Problems on a Nanobody Against a Phage Tail Termination Protein

The target is a phage tail termination protein from Enterobacteriaceae, possibly one domain of it: MTPSMYERVRNMFVSAGLTDGRVVQLNFFEDTKKATDAFMVFRPNNGVGLPNSESGEHYVLVDVIGQKDKRGATATAAQAILNYIEANPLVDKCVGQIQSVGFLPPPMLTEEGRPVYRLQFSCLYGE
The binder is a nanobody (VHH), with residues numbered sequentially from 1; its starting sequence is: QVQLQESGGGLVQPGGSLRLSCAASGTDISVSAMGWYRQAPGKERELVASIIGPDYTYYAESVEGRFTISRDNVKNTLYLQMNSLKPEDTAMYYCRDGPTESWGQGTQVTVSS

Here is the predicted structure of the unmutated complex.
């Protein structure tokens, strides 16, 4: 089966080293309950028929989740990912041309108080 | 063709310092995700430190506060400054370029009294 775009983006991030030091998860965040763990969660950005779903353009959400009380470090990691993608939009043929959507968003908090930066990417895939 | 060449390893006493270098060619490290890994005999290769641009560094807990990853974009060279070395830091150290998934040949670090 051909992986969904959010799975291909996860593979690209892992292969590039962007997930180093973080627990990698798909679709749903599951807190390990270890205070020292940080996470990266890859999700589809679906929910409705997007106007460009038939154009080869796909949207992926990437949640960068930090340790409790590590908002600054988590923001720095999220911004570094955005900067990497801007400089390297064509690294992975299975993803196509990847671009960030918007700037670094304001953080959210998990129930346990972990900062979350929800990044959105568009992937223009022509094959 | 990407080539990564590590250097700067050697024998050092506990508490000493070493600076490892990774000279890169065929890739532009200024826009890369780069890392240092190490492998001790009989153990799996483990991440020591990584850098994504000038803004983000990650360190394994066992080396945080003692090791510093950096790079010189003019020389296209990645560095690992290792201070307060301990016998458990003894390993072969490897440089990795994330986008190309390329590895260097390694440089040996031995910490022994």
């Amino acid at each position: 089966m051909t992986p969904s775009m959010y799975e291909r983006v996860r593979n690209m991030f892992v292969s590039a080293g962007l997930t180093d030091g973080r627990v990698v998860q798909l679709n749903f965040f599951e807190d390990t309950k270890k205070a020292t763990d940080a996470f990266m969660v890859f999700r589809p950005n679906n929910g409705v028929g997007l106007p460009n779903s038939e154009s080869g353009e796909h949207y992926v959400l990437v949640d960068v989740i930090g340790q409790k009380d590590k908002r600054g470090a988590t923001a720095t990691a999220a911004q570094a990912i955005l900067n990497y993608i801007e400089a390297n939009p064509l690294v992975d043929k299975c993803v196509g041309q990847i671009q960030s959507v918007g700037f670094l968003p304001p953080p959210m908090l998990t129930e346990e108080g972990r900062p979350v930066y929800r990044l959105q990417f568009s992937c223009l895939y022509g094959e | 063709q990407v080539q990564l060449q590590e250097s700067g390893g050697g024998l050092v006493q506990p508490g000493g310092s070493l600076r490892l270098s990774c000279a890169a060619s065929g890739t532009d490290i200024s826009v890369s995700a780069m890392g240092w890994y190490r492998q001790a005999p009989g153990k799996e290769r483990e991440l020591v430190a990584s850098i994504i641009g000038p803004d983000y560094t990650y360190y394994a807990e066992s080396v945080e506060g003692r090791f510093t990853i950096s790079r010189d974009n003019v020389k296209n060279t990645l560095y690992l400054q290792m201070n307060s070395l301990k016998p458990e830091d003894t390993a072969m150290y490897y440089c990795r370029d994330g986008p190309t998934e390329s590895w260097g040949q390694g440089t040996q670090v031995t910490v022994s009294s």
Every structure here is modelled, and every effect is computed by comparing how a structure prediction model rates the interface of each mutant and its parent; nothing is measured.

1. Problem: The parent sequence is the starting nanobody. Would S to R at position 32, in CDR1, tighten or loosen the grip on the target?
Solution: Loosen it, according to the prediction. In the parent sequence, S32 makes only slight contact with the target's Y84. With R32 the model no longer settles on a trustworthy arrangement of the two proteins, so there are no new contacts to read. A likely reason is size: arginine is far bulkier than serine, and it brings a charge as well. The parent sequence stays as it is.

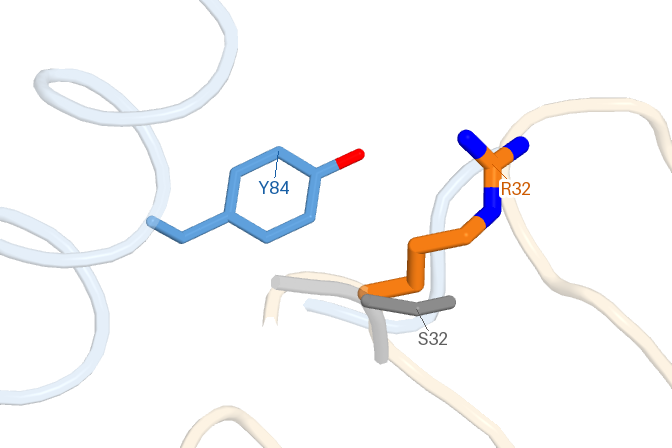
S to R at position 32, with the old side chain in gray, the new one in orange and the target's Y84 in blue. Here and below, any dashes link polar atoms that lie close in one sampled model; the text goes by what most predictions agree on, which may be fewer bonds.

2. Problem: Would you be able to tell me whether G to V at position 98, in CDR3, damages the interface between this binder and the target?
Solution: Yes, binding likely suffers, and the predicted loss is large. G98 has no side chain and only brushes the target's S15 and A16. Once valine is there, the model offers no reliable placement of the binder. Perhaps the added bulk is unwelcome where the parent sequence has none. The mutation is dropped.

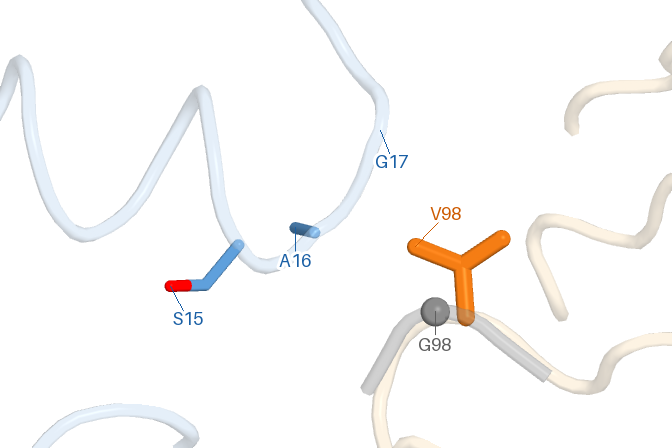
G to V at position 98, shown with target residues S15, A16 and G17.

3. Problem: Give a verdict on G to T at position 98, the same CDR3 glycine: tighter, looser, or same binding?
Solution: Looser, by a wide predicted margin. The starting point is again a glycine lightly touching the target's S15 and A16, and again the mutant has no dependable pose. Threonine is close to valine in size but carries a hydroxyl, so a little polarity does not rescue the position. That fits the idea that bulk is the trouble, though it does not prove it. The parent sequence is unchanged.

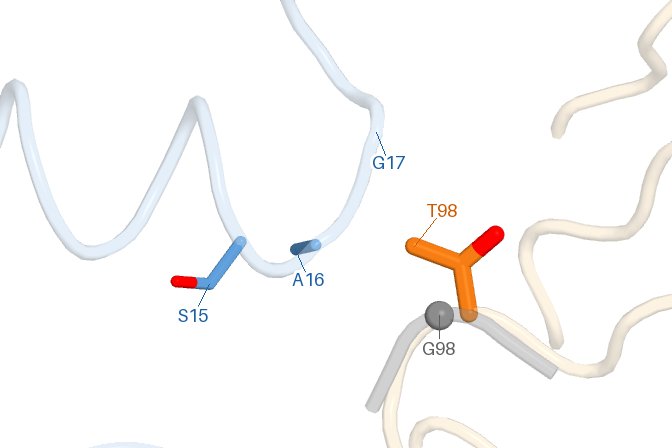
G to T at position 98, shown with target residues S15, A16 and G17.

4. Problem: Any binding benefit from I to N at position 52, in CDR2?
Solution: None. It's a liability, and a large one by prediction. I52 rests against the target's L18, A80 and Y84, a largely hydrophobic patch. With N52 the model loses confidence in how the proteins fit together. Asparagine is polar, so it is probably a poor replacement for a greasy side chain in such surroundings. I52 remains in the parent sequence.

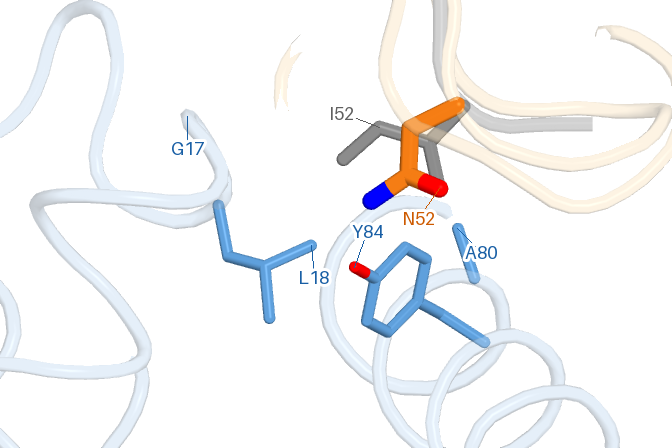
I to N at position 52, the mutant laid onto the parent's pose, with target residues G17, L18, A80 and Y84.

5. Problem: Would D to Y at position 55, in CDR2, tighten or loosen the grip on the target?
Solution: Neither, likely; the two are predicted to bind about equally well. D55 lies at the margin of the interface, with faint contact to the target's T76 and N83. Y55 keeps a faint contact with T76 and loses the one with N83. Swapping a small charged residue for a large aromatic one changes little here, presumably because the position does little in either form. With no gain to show, the mutation is not carried forward.

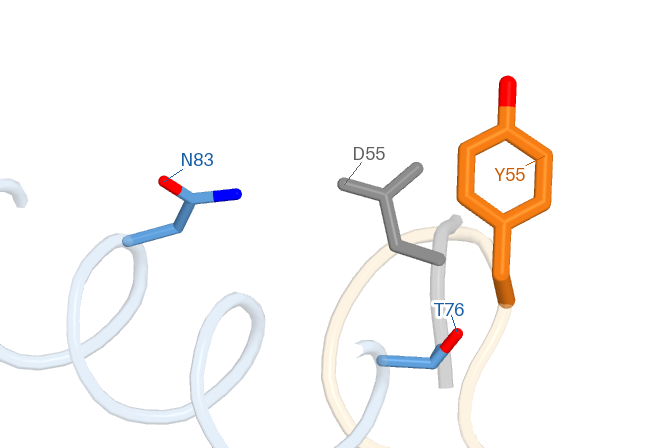
D to Y at position 55, shown with target residues T76 and N83.

6. Problem: Would you be able to tell me whether I to M at position 52, in CDR2, damages the interface between this binder and the target?
Solution: Yes, binding likely suffers, by the model's estimate. I52 sits against the target's L18, A80 and Y84, and M52 leaves the complex without a pose worth trusting. Methionine is also hydrophobic, so greasiness alone does not seem to satisfy this spot. Its longer, unbranched and more flexible chain may fit less well. The parent sequence keeps I52.

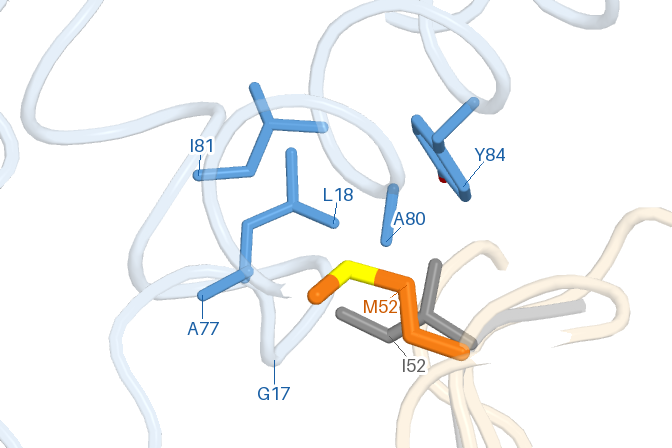
I to M at position 52, shown with target residues G17, L18, A77, A80, I81 and Y84.

7. Problem: Give a verdict on Y to V at position 56, in CDR2: tighter, looser, or same binding?
Solution: Tighter, the model predicts. Y56 lies against the target's T76, A77 and A80, and V56 touches the same three residues. Elsewhere, the binder's Y58 gains contact with D20 and its P99 with N88, while I52 loses Y84. The local contacts therefore do not explain the gain by themselves. One plausible reading is that a compact hydrophobic side chain suits a surface made of small residues. This mutation is kept, and the parent sequence now carries V56.

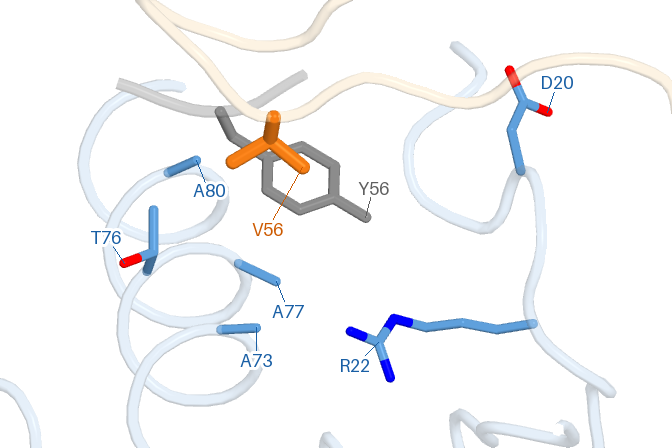
Y to V at position 56, shown with target residues D20, R22, A73, T76, A77 and A80.

8. Problem: Any binding benefit from A to W at position 33, in CDR1?
Solution: None. It's a liability, with a large predicted loss. In the parent sequence, A33 is a small side chain set against the target's Y84. After the change to tryptophan, the model finds no convincing arrangement of the complex. Tryptophan is the largest of the standard side chains, so crowding is the natural suspect. The parent sequence keeps A33.

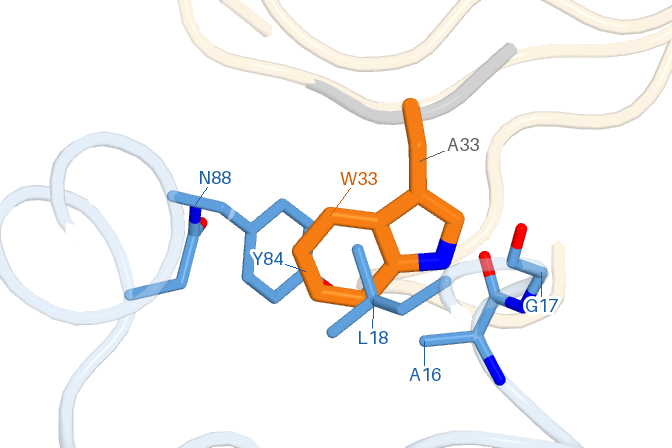
A to W at position 33, the mutant laid onto the parent's pose, with target residues A16, G17, L18, Y84 and N88.

9. Problem: Would A to V at position 33, a much smaller step at the same CDR1 residue, tighten or loosen the grip on the target?
Solution: Loosen it, by prediction. Here the contacts point the other way: A33 meets only the target's Y84, whereas V33 meets A16, G17, L18 and Y84. More contact does not bring better predicted binding, and the list does not say why. Valine's extra bulk may press on its neighbours, which would agree with the tryptophan result. The mutation is set aside.

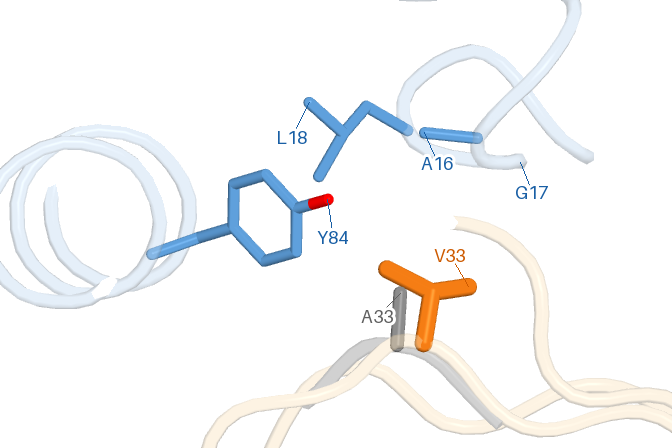
A to V at position 33, shown with target residues A16, G17, L18 and Y84.

10. Problem: Would you be able to tell me whether Y to R at position 58, in CDR2, damages the interface between this binder and the target?
Solution: Yes, binding likely suffers, and the computed drop is large. Y58 lies against the target's D20 and G21. Arginine might look attractive beside an acidic residue, yet the model cannot place the mutant with confidence. Opposite charge apparently does not make up for losing tyrosine. Y58 stays in the parent sequence.

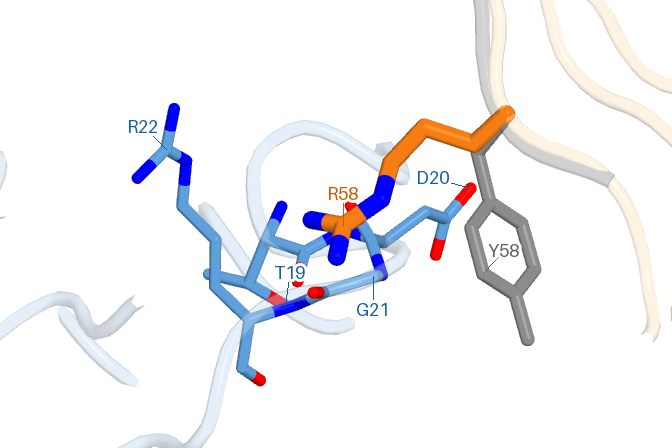
Y to R at position 58, the mutant laid onto the parent's pose, with target residues T19, D20, G21 and R22.

11. Problem: Give a verdict on I to L at position 52, in CDR2: tighter, looser, or same binding?
Solution: Tighter, as modelled. In the current parent sequence, I52 touches the target's L18 and A80. L52 holds both and adds I81 and Y84. Leucine is as hydrophobic and about as large as isoleucine but branches at a different point, which may let it meet more of this greasy patch. The mutation is kept, so the parent sequence now has L52 and V56.

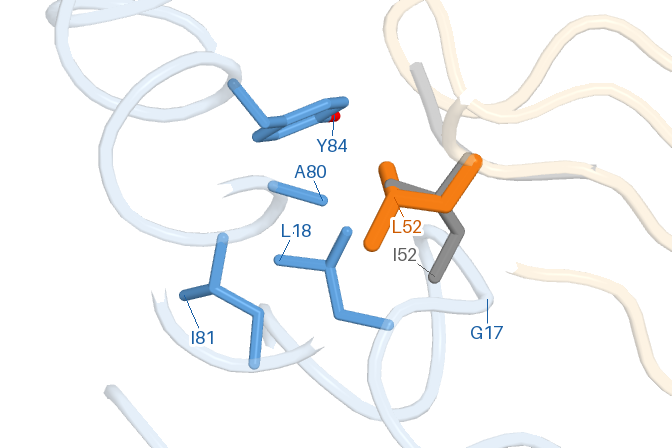
I to L at position 52, shown with target residues G17, L18, A80, I81 and Y84.

12. Problem: The parent sequence has changed since Y to R at position 58 was first posed. Any binding benefit from the same mutation now that L52 is in place?
Solution: None. It's a liability still, and the predicted loss is again large. Y58 continues to lie against the target's D20 and G21, and R58 again leaves the model without a credible pose. The new neighbour at position 52 does not make arginine acceptable, so the preference against it appears to belong to position 58 itself. The parent sequence is unchanged.

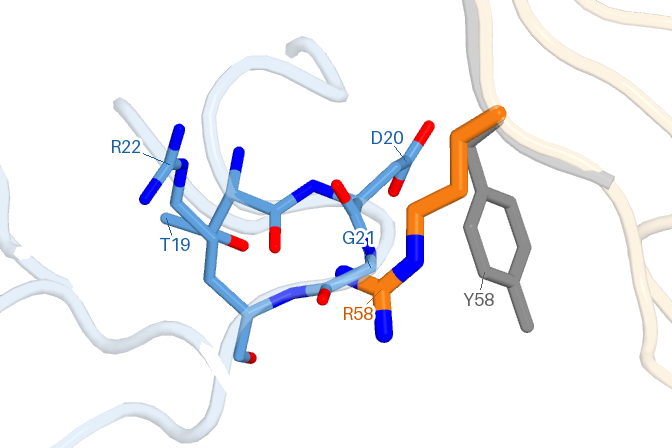
Y to R at position 58 in the L52 parent, the mutant laid onto the parent's pose, with target residues T19, D20, G21 and R22.

13. Problem: Would G to Y at position 98, in CDR3, tighten or loosen the grip on the target?
Solution: Loosen it, and by a wide margin in the prediction. G98 now has faint contact with the target's A16 and Y84. Y98 yields no pose the model can stand behind. Tyrosine is bulky and aromatic, valine compact and greasy, threonine compact and partly polar; all three fare badly here. What they share is a side chain where glycine has none. G98 stays.

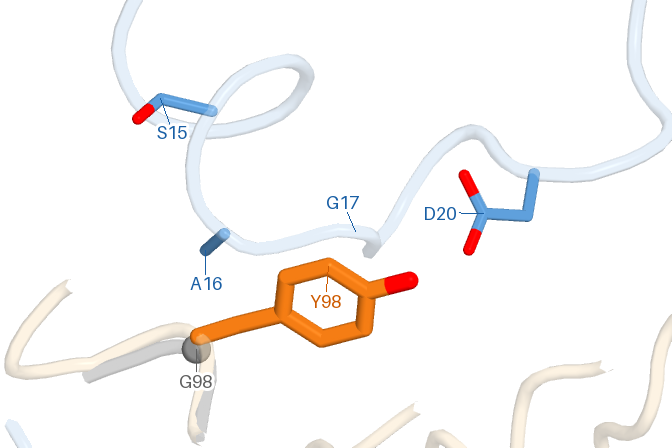
G to Y at position 98, the mutant laid onto the parent's pose, with target residues S15, A16, G17 and D20.

14. Problem: Would you be able to tell me whether Y to H at position 58, in CDR2, damages the interface between this binder and the target?
Solution: Yes, binding likely suffers, with a large predicted loss. Y58 sits against the target's D20 and G21, and H58 gives no settled arrangement to compare with it. Histidine keeps an aromatic ring, but a smaller and more polar one without tyrosine's hydroxyl. An aromatic ring alone, then, seems not to be enough. The parent sequence keeps Y58.

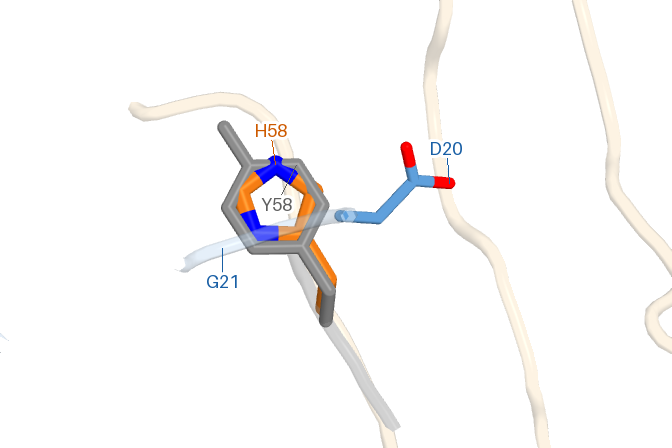
Y to H at position 58, shown with target residues D20 and G21.

15. Problem: Give a verdict on A to P at position 33, in CDR1: tighter, looser, or same binding?
Solution: Looser, by a large predicted margin. P33 keeps A33's contact with the target's Y84 and adds A16 and G17. Other contacts vanish, however: the backbone hydrogen bond from the binder's V31 to N88, L52 against Y84, and P99 against N88. Proline is rigid and restricts the backbone, which may disturb the loop around it. The mutation is not adopted.

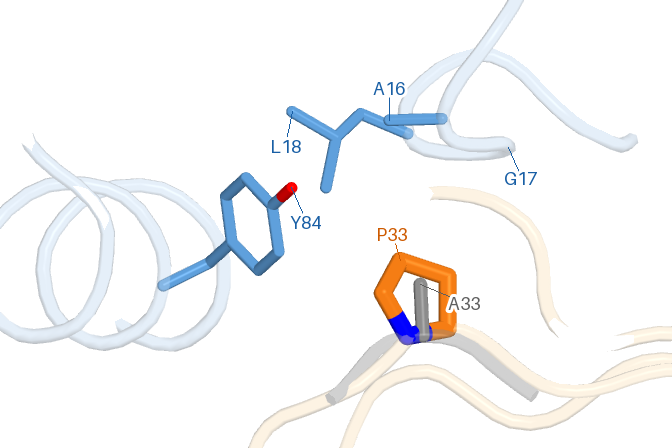
A to P at position 33, shown with target residues A16, G17, L18 and Y84.

16. Problem: Any binding benefit from Y to V at position 58, in CDR2?
Solution: None. It's a liability, and a large one by prediction. V58 still touches the target's D20 and G21, just as Y58 does, so the contact list does not account for the drop. Valine does lack both the aromatic ring and the hydroxyl, and is much smaller, so it probably covers less of the surface. The parent sequence stays as it is.

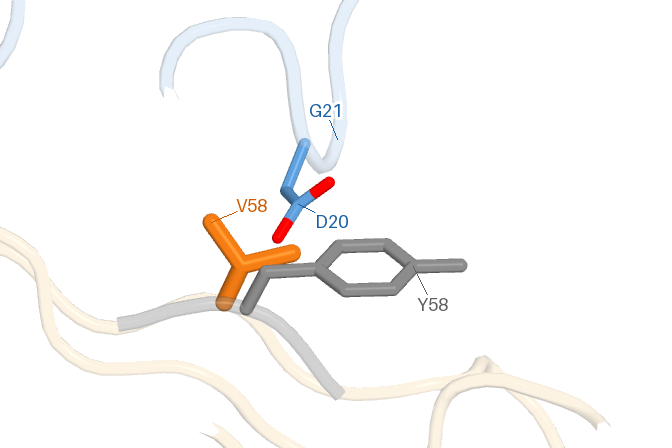
Y to V at position 58, shown with target residues D20 and G21.

17. Problem: Would S to F at position 32, in CDR1, tighten or loosen the grip on the target?
Solution: Loosen it, with a large predicted loss. S32 makes only light contact with the target's Y84. An aromatic partner for that tyrosine might seem appealing, but F32 leaves the model with no firm pose. Arginine also did poorly here, so charge cannot be the whole story; both replacements are much larger than serine. S32 remains.

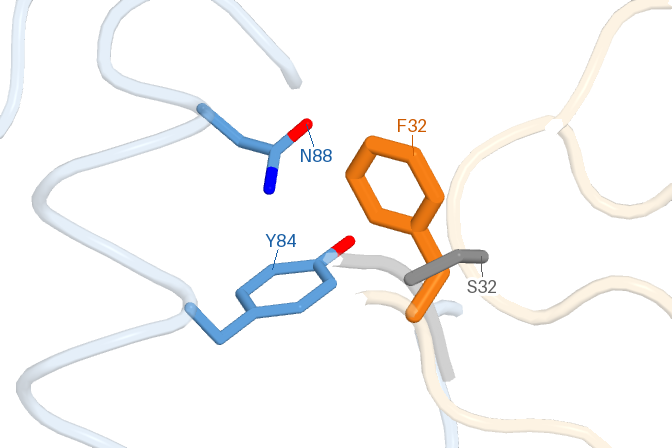
S to F at position 32, shown with target residues Y84 and N88.

18. Problem: Would you be able to tell me whether P to K at position 99, in CDR3, damages the interface between this binder and the target?
Solution: No, it likely benefits binding, the model predicts. P99 lies against the target's Y84 and N88. K99 gives up Y84 but stays against N88 and forms a hydrogen bond to it, which the nonpolar proline side chain could not do. Around it, the binder's A33 trades Y84 for G17, S50 gains D20 and V56 gains A80. The new hydrogen bond is a reasonable explanation, though these shifts may contribute too. The mutation is kept.

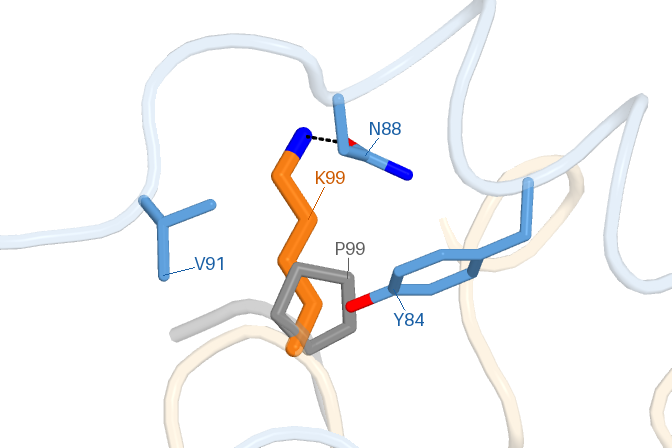
P to K at position 99, shown with target residues Y84, N88 and V91.

The best design overall is this last mutant, which combines I to L at position 52, Y to V at position 56 and P to K at position 99. It is predicted to bind far better than the starting nanobody, and its modelled interface is a confident one. Its sequence is: QVQLQESGGGLVQPGGSLRLSCAASGTDISVSAMGWYRQAPGKERELVASILGPDVTYYAESVEGRFTISRDNVKNTLYLQMNSLKPEDTAMYYCRDGKTESWGQGTQVTVSS

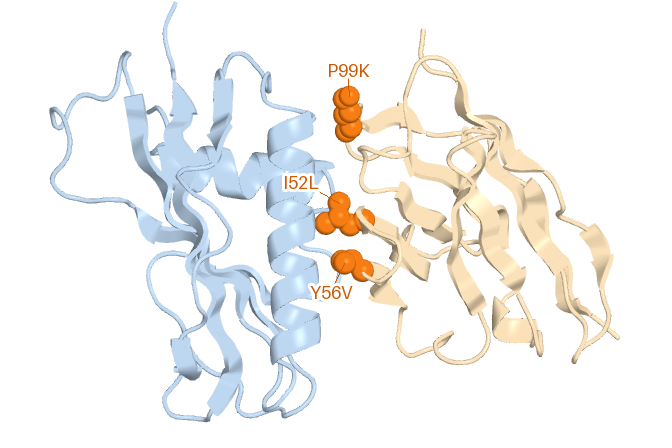
The whole final complex, with the target in pale blue, the binder in pale orange, and the side chains that differ from the start as orange spheres.

What this target wants from a binder

The predictions favor a CDR2 that lays hydrophobic side chains on the target's helical surface. Position 52 does best with leucine, against L18, A80 and Y84; isoleucine serves less well, and methionine and asparagine are poor choices. Position 56 favors compact valine over tyrosine beside T76, A77 and A80. Position 58 should stay tyrosine, next to D20 and G21, since arginine, histidine and valine all carry a large predicted cost.

In CDR1, the predictions favor keeping positions 32 and 33 small, as serine and alanine. Every larger residue tried there is unfavorable, even when it adds contacts. In CDR3, position 98 should remain glycine, while position 99 is predicted to gain from a lysine that can hydrogen-bond to N88. Position 55 appears tolerant, on the evidence of one mutation.

The binder's V31, L47, S50 and R96 also touch the target in the final model, but none was varied, so their importance is untested. The main things to avoid are bulk at positions 32, 33 and 98, polarity at position 52, and the assumption that more contacts, or a charge placed near D20, must improve the predicted binding.